The nanobody covers a stretch of β-sheet, the start of a helix and nearby loops on a type II toxin-antitoxin system RelE/ParE family toxin from a Chloroflexota bacterium. This surface mixes exposed leucines and prolines with acidic and basic side chains.

Target: MSYHVEVTPPARKEIETLPGYVRAQARQLIGDLRLDPKPPRAVKLRDKPDIYRIWLATRWRIAYKVDEEAKQVLILRVRLKERIDY

Starting nanobody: QVQLQESGGGLVQPGGSLRLSCAASGSTSGIDAEGWYRQPPGKQREWVATILSNGKISYADSVKGRFAISRDNAKNTVYLQMNDLKPEDTAVYYCNAVKDLGESWGQGTQVTVSS

Predicted structure:
Amino acid sequence: MSYHVEVTPPARKEIETLPGYVRAQARQLIGDLRLDPKPPRAVKLRDKPDIYRIWLATRWRIAYKVDEEAKQVLILRVRLKERIDY
Amino acid sequence: QVQLQESGGGLVQPGGSLRLSCAASGSTSGIDAEGWYRQPPGKQREWVATILSNGKISYADSVKGRFAISRDNAKNTVYLQMNDLKPEDTAVYYCNAVKDLGESWGQGTQVTVSS
């Protein structure tokens, strides 16, 4: 069973501004979330229920919401790790 | 920080129509996505429709062609027009909003499709 994955407008803008090799990796990682939204390297955010982060090309993070009941993933932000406010 | 209030639910015969409303208040600027979900009796919540802040709309397969989501930015209100209703559409319908890394839910409105 696969998840419905949507990319929010802020995340889409952030993906478009990534260096090309990082952008390609981001797209592949987001596609993989359709099958497994909680891979071993995903980390649940401490004070935000159902929000996860996953590292991307060392210096970037993808923050996303998983709704297990609805089988939905929503990509929220893609930013340098120093810029994600947890 | 965002408060959501659903309205427009009720009892309707099969084939009928209803329009649900979700009024947002509080810190509503910068909402990234809004959507409708439903929980049928005795079942898990399921996704129905999403509208992104850029206007992109998505629907679950079970409602495509029958339901339409829309947004009135002046009223901070999202609508779900439900046509050709079926008994399977009976559920509590919830609206949801996502802003930054935060999420808000409404209290729900009951829709019952029965003869």
């Amino acid at each position: 069973m696969s998840y419905h994955v949507e990319v929010t407008p802020p995340a889409r803008k952030e993906i478009e501004t990534l260096p090309g090799y990082v952008r390609a990796q981001a797209r592949q990682l987001i596609g993989d979330l359709r099958l497994d939204p909680k891979p071993p390297r995903a980390v649940k955010l401490r004070d935000k229920p159902d929000i996860y982060r996953i590292w991307l090309a060392t210096r970037w993070r993808i923050a996303y919401k998983v709704d297990e009941e609805a089988k939905q993933v929503l990509i929220l932000r893609v930013r340098l790790k120093e810029r994600i406010d947890y | 920080q965002v408060q959501l209030q659903e309205s427009g639910g009720g009892l309707v015969q099969p084939g009928g129509s209803l329009r649900l409303s979700c009024a947002a208040s509080g810190s509503t600027s910068g909402i990234d996505a809004e959507g409708w979900y439903r929980q049928p009796p005795g079942k898990q919540r399921e996704w129905v429709a999403t509208i992104l802040s850029n206007g992109k709309i998505s629907y679950a397969d079970s409602v495509k062609g029958r339901f339409a989501i829309s947004r009135d930015n002046a009223k901070n209100t999202v609508y779900l027009q439900m046509n050709d209703l079926k008994p399977e559409d009976t559920a509590v319908y919830y609206c949801n909003a996502v802003k930054d890394l935060g999420e808000s839910w409404g209290q729900g409105t009951q829709v019952t499709v029965s003869s």

All structures and binding outcomes here come from computation, and none has been measured. Nanobody residues are numbered sequentially along the chain. Each mutant carries one swap in the nanobody and is compared with the parent, the best design up to that point.

## N54→D

N54, in CDR2, rests against the target's P9. With aspartate here, predicted affinity increases. D54 keeps the proline contact and adds a salt bridge to the target's R12, probably the source of the gain, since the shape hardly changes. This mutant becomes the parent.

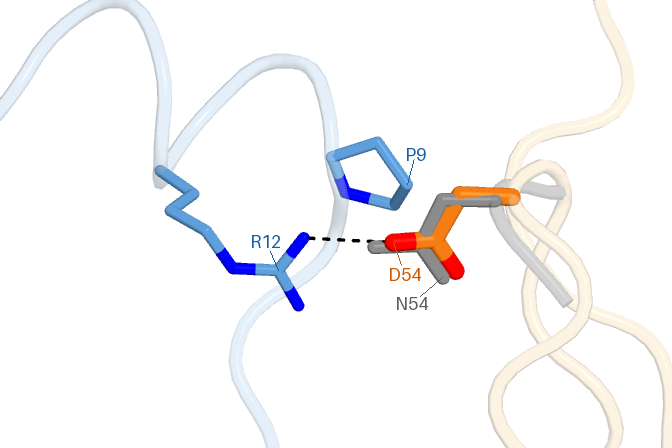
N54→D beside target P9 and R12, with the old side chain gray, the new one orange and target residues blue. In every panel, a dashed line is a polar contact in that particular model; the text counts only contacts that most of the models share.

## D54→T

Threonine replaces the aspartate that touches target P9 and pairs with R12. Predicted affinity decreases sharply, and the complex cannot be modelled reliably. Losing the charge is unlikely to be the whole reason, because neutral asparagine is tolerated. Threonine's β-branch may suit the loop poorly.

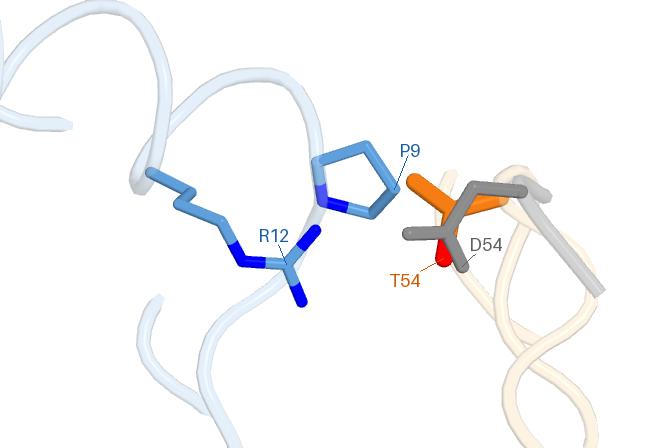
D54→T laid onto the parent's pose, near target P9 and R12.

## D54→I

Isoleucine puts a hydrocarbon in the same spot by target P9 and R12. The swap is computed to be highly unfavorable, leaving no dependable binding mode. Isoleucine is also β-branched and cannot pair with arginine, so the position seems to prefer the small polar shape of aspartate or asparagine.

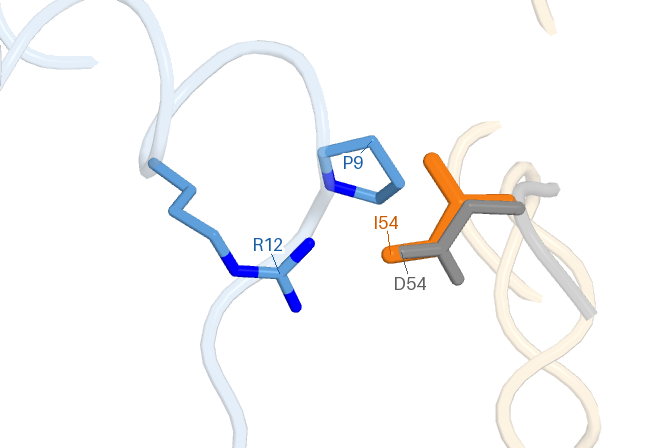
D54→I superposed on the parent's pose, with target P9 and R12.

## S58→L

S58, in CDR2, hydrogen-bonds to the target's E6. Leucine brings a large decrease in predicted affinity, and the nanobody's placement becomes uncertain. It likely removes the glutamate's partner while crowding the charge with a nonpolar group.

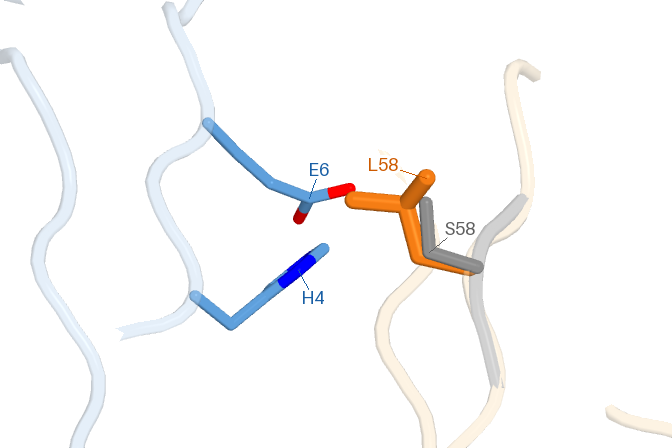
S58→L set on the parent's pose, next to target H4 and E6.

## L52→W

L52, also in CDR2, lies against the target's P9. Tryptophan is computed to be strongly unfavorable. No trustworthy complex emerges, perhaps because the double ring is too large for the available space.

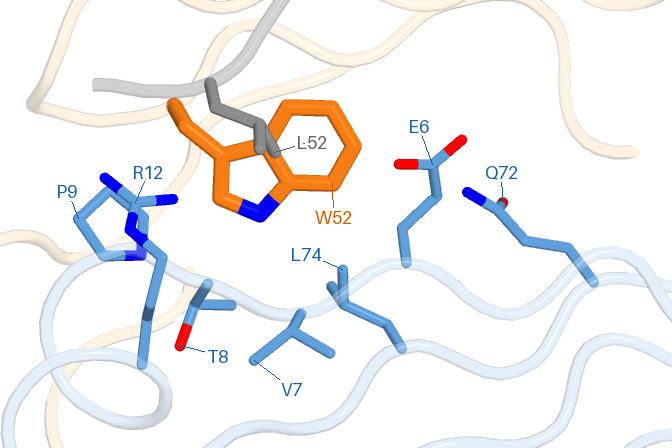
L52→W among target E6, T8, P9, R12 and L74.

## D32→Y

In CDR1, D32 touches the target's T8 and P10. Predicted affinity decreases steeply with tyrosine. Y32 retains both contacts and hydrogen-bonds to target R77, but the nanobody's D100 loses its salt bridges to target R77 and R79, and its T50 leaves target E6. The ring appears to disturb more than it adds.

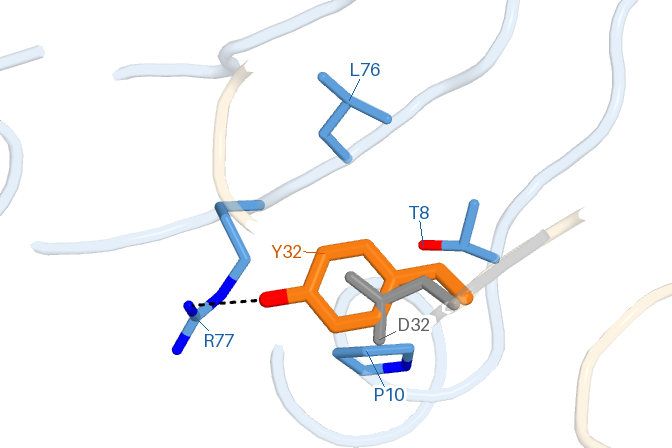
D32→Y with target T8, P10, L76 and R77.

## N96→K

N96, in CDR3, only grazes the target's K65. The swap to lysine is computed to be unfavorable. K96 brushes target D67 and Q72 without forming a salt bridge, while nanobody D100 parts from target R79 and nanobody L101 from target K48. A positive charge near K65 may push CDR3 out of position.

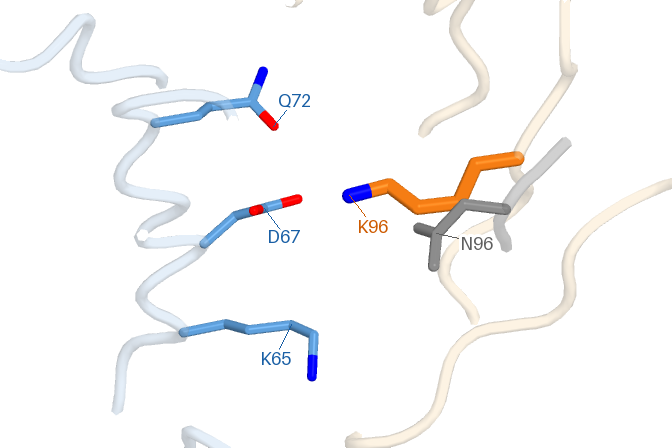
N96→K near target K65, D67 and Q72.

## A33→W

A33, in CDR1, makes slight contact with the target's L74. When it becomes tryptophan, predicted affinity decreases greatly. W33 does sit more fully against L74, so the contacts leave the loss unexplained, though crowding is plausible.

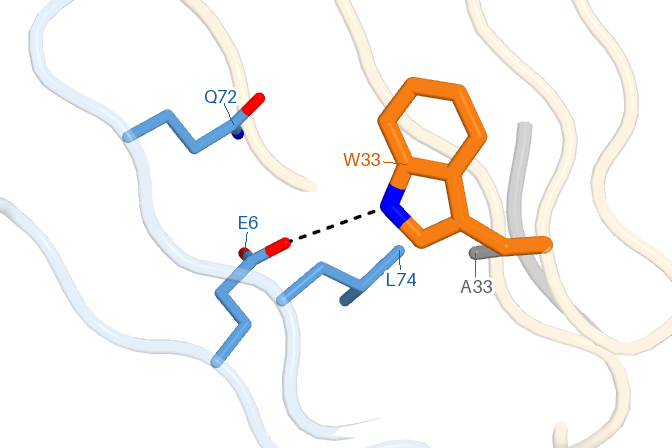
A33→W beside target E6, Q72 and L74.

## D32→H

Histidine takes the place of the aspartate against target T8 and P10. Predicted affinity decreases. H32 holds those contacts, yet the same links disappear as with tyrosine: nanobody D100 to target R77 and R79, and nanobody T50 to target E6. A ring here, or the loss of the acid, may shift the neighboring loops.

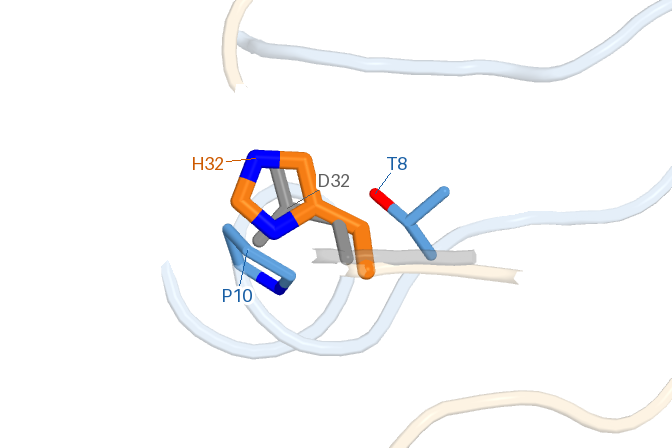
D32→H against target T8 and P10.

## L101→W

L101, in CDR3, nestles against the target's K48 and L76. Tryptophan is computed to be very unfavorable. W101 keeps these neighbors and reaches target I51, A63 and R77, but the adjacent nanobody D100 loses both arginine partners and T50 again leaves target E6. Fitting the ring in probably displaces the loop.

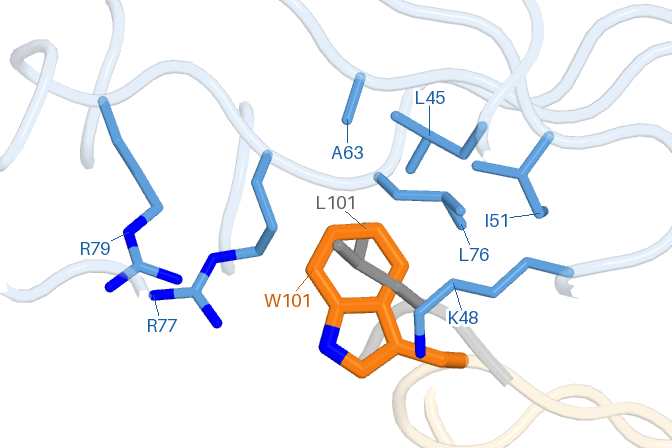
L101→W surrounded by target K48, I51, A63, L76, R77 and R79.

## L52→I

The leucine against target P9 becomes its isomer, isoleucine. Predicted affinity decreases heavily, with no credible docked arrangement. Size and hydrophobicity are essentially unchanged, which suggests that branching next to the backbone is the problem.

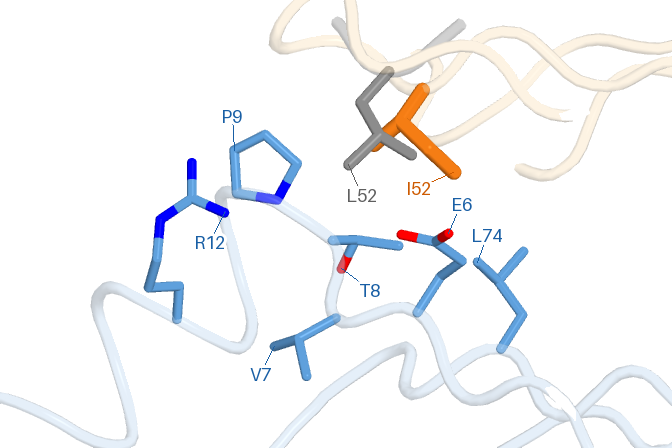
L52→I with target E6, T8, P9 and L74.

## S58→Y

Tyrosine offers a hydroxyl on a much larger frame than the serine that bonds to target E6. The result is computed to be strongly unfavorable, and the binding geometry is unresolved. The ring presumably carries the hydroxyl too far out to replace serine's bond.

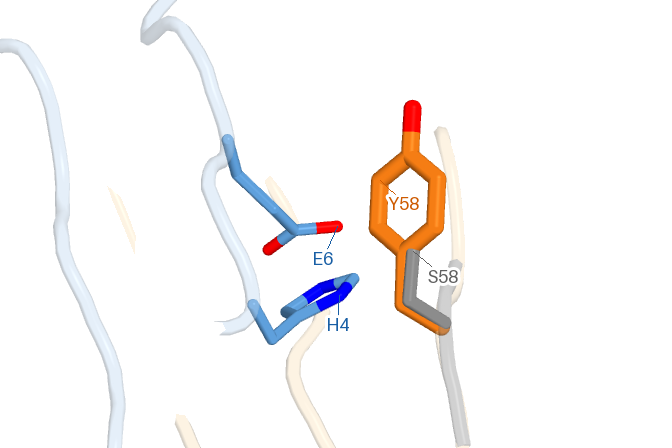
S58→Y overlaid on the parent's pose, by target H4 and E6.

## S58→Q

Glutamine is a flexible, polar replacement for the serine at target E6. Predicted affinity decreases by a wide margin. Q58 touches target H4 and E6 without the hydrogen bond, and the nanobody's K56 loses its salt bridge to E6. Together, the swaps at 58 suggest that the side chain must be short as well as polar.

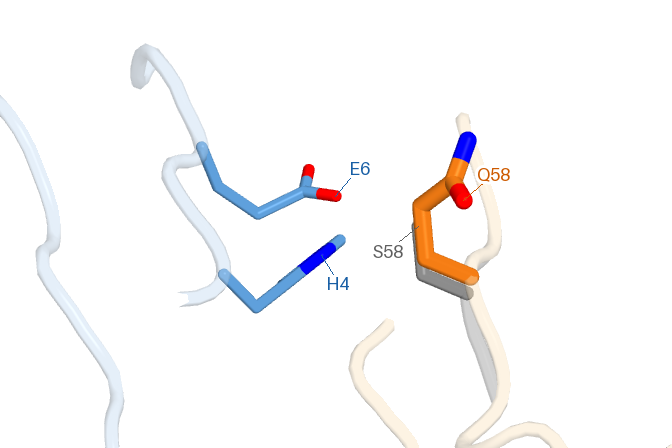
S58→Q next to target H4 and E6.

## E103→V

E103, in CDR3, leans on the target's K65 and forms a salt bridge with it, but also lies near the target's acidic D50. Valine is computed to be unfavorable. V103 still touches K65 but offers no polar bond, and nanobody D100 loses target R77 and R79. Any relief from repulsion by D50 seems to be outweighed.

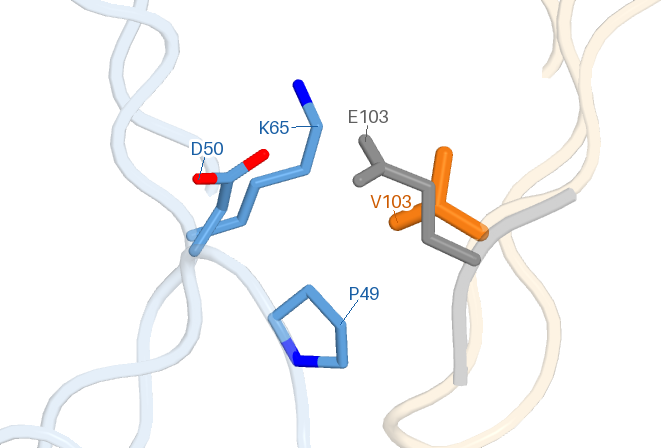
E103→V with target P49, D50 and K65.

## V98→W

V98, in CDR3, makes a hydrophobic contact with the target's L74. Tryptophan produces a major decrease in predicted affinity, and no pose can be trusted. The gap over the sheet is probably too narrow for it.

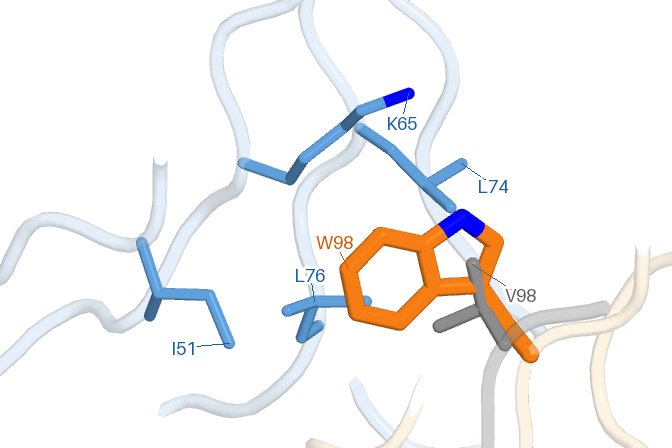
V98→W near target I51, K65, L74 and L76.

## L52→F

Phenylalanine replaces the leucine that meets target P9. Predicted affinity increases. F52 spreads across target E6, T8, P9 and L74, although nanobody T50 loses contact with E6 and nanobody K56 now sits near the target's similarly positive R12. A single flat ring seems to fill this space better than leucine, without tryptophan's bulk or isoleucine's β-branch. This mutant is the new parent.

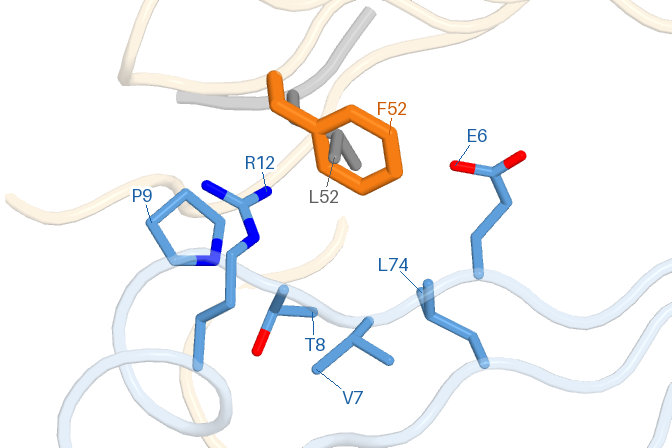
L52→F among target E6, T8, P9, R12 and L74.

## E103→Q

Glutamine keeps the shape, but not the charge, of the glutamate that pairs with target K65 near target D50. The swap is computed to be favorable and is kept. Q103 lies along K65 and hydrogen-bonds to it, while nanobody W47 loses a contact with target Q72. The likely benefit is that repulsion from D50 goes while a polar bond to K65 remains, a combination valine cannot provide.

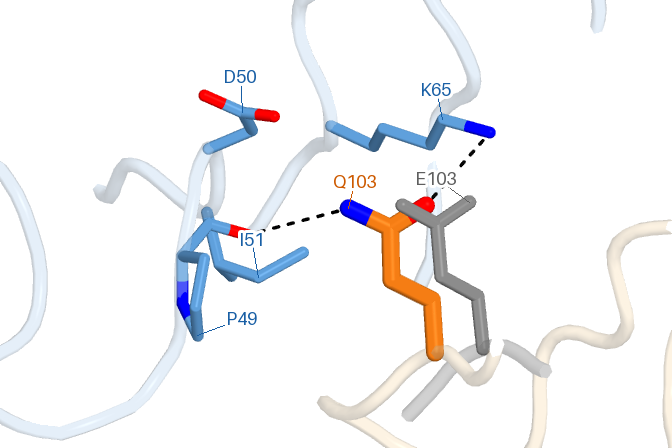
E103→Q with target P49, D50, I51 and K65.

## The resulting nanobody

The best design combines N54→D, L52→F and E103→Q. Its predicted affinity is far higher than that of the starting nanobody, and its interface is modelled with confidence.

Final nanobody: QVQLQESGGGLVQPGGSLRLSCAASGSTSGIDAEGWYRQPPGKQREWVATIFSDGKISYADSVKGRFAISRDNAKNTVYLQMNDLKPEDTAVYYCNAVKDLGQSWGQGTQVTVSS

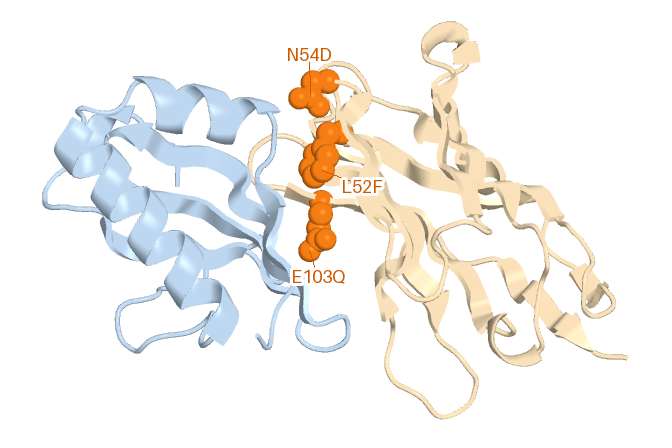
The whole final complex, with the target pale blue, the nanobody pale orange and the side chains that differ from the start as orange spheres.

## What this target wants

Around the target's P9, the predictions favor a closely fitted CDR2: phenylalanine at 52, aspartate at 54 facing target R12, and a small serine at 58, which shares target E6 with the nanobody's K56. In CDR1, they favor keeping D32 against target T8 and P10, and a small residue at 33.

In CDR3, they favor modest aliphatic side chains, with V98 on target L74 and L101 against target K48, L76 and Y86. Neutral amides at 96 and 103 hydrogen-bond to target K65. D100 pairs with target R77, a link missing from several mutants with lower predicted affinity.

The framework also contributes, though no swap tests it. Nanobody Y37 hydrogen-bonds to target K65 and Q72, R45 pairs with target D67 and E69, and W47 covers target H4.

The predictions disfavor tryptophan at 33, 52, 98 and 101, rings at 32, β-branching at 52 and 54, longer side chains at 58, lysine at 96 and valine at 103. Added contacts tend to help only when the surrounding polar network largely survives.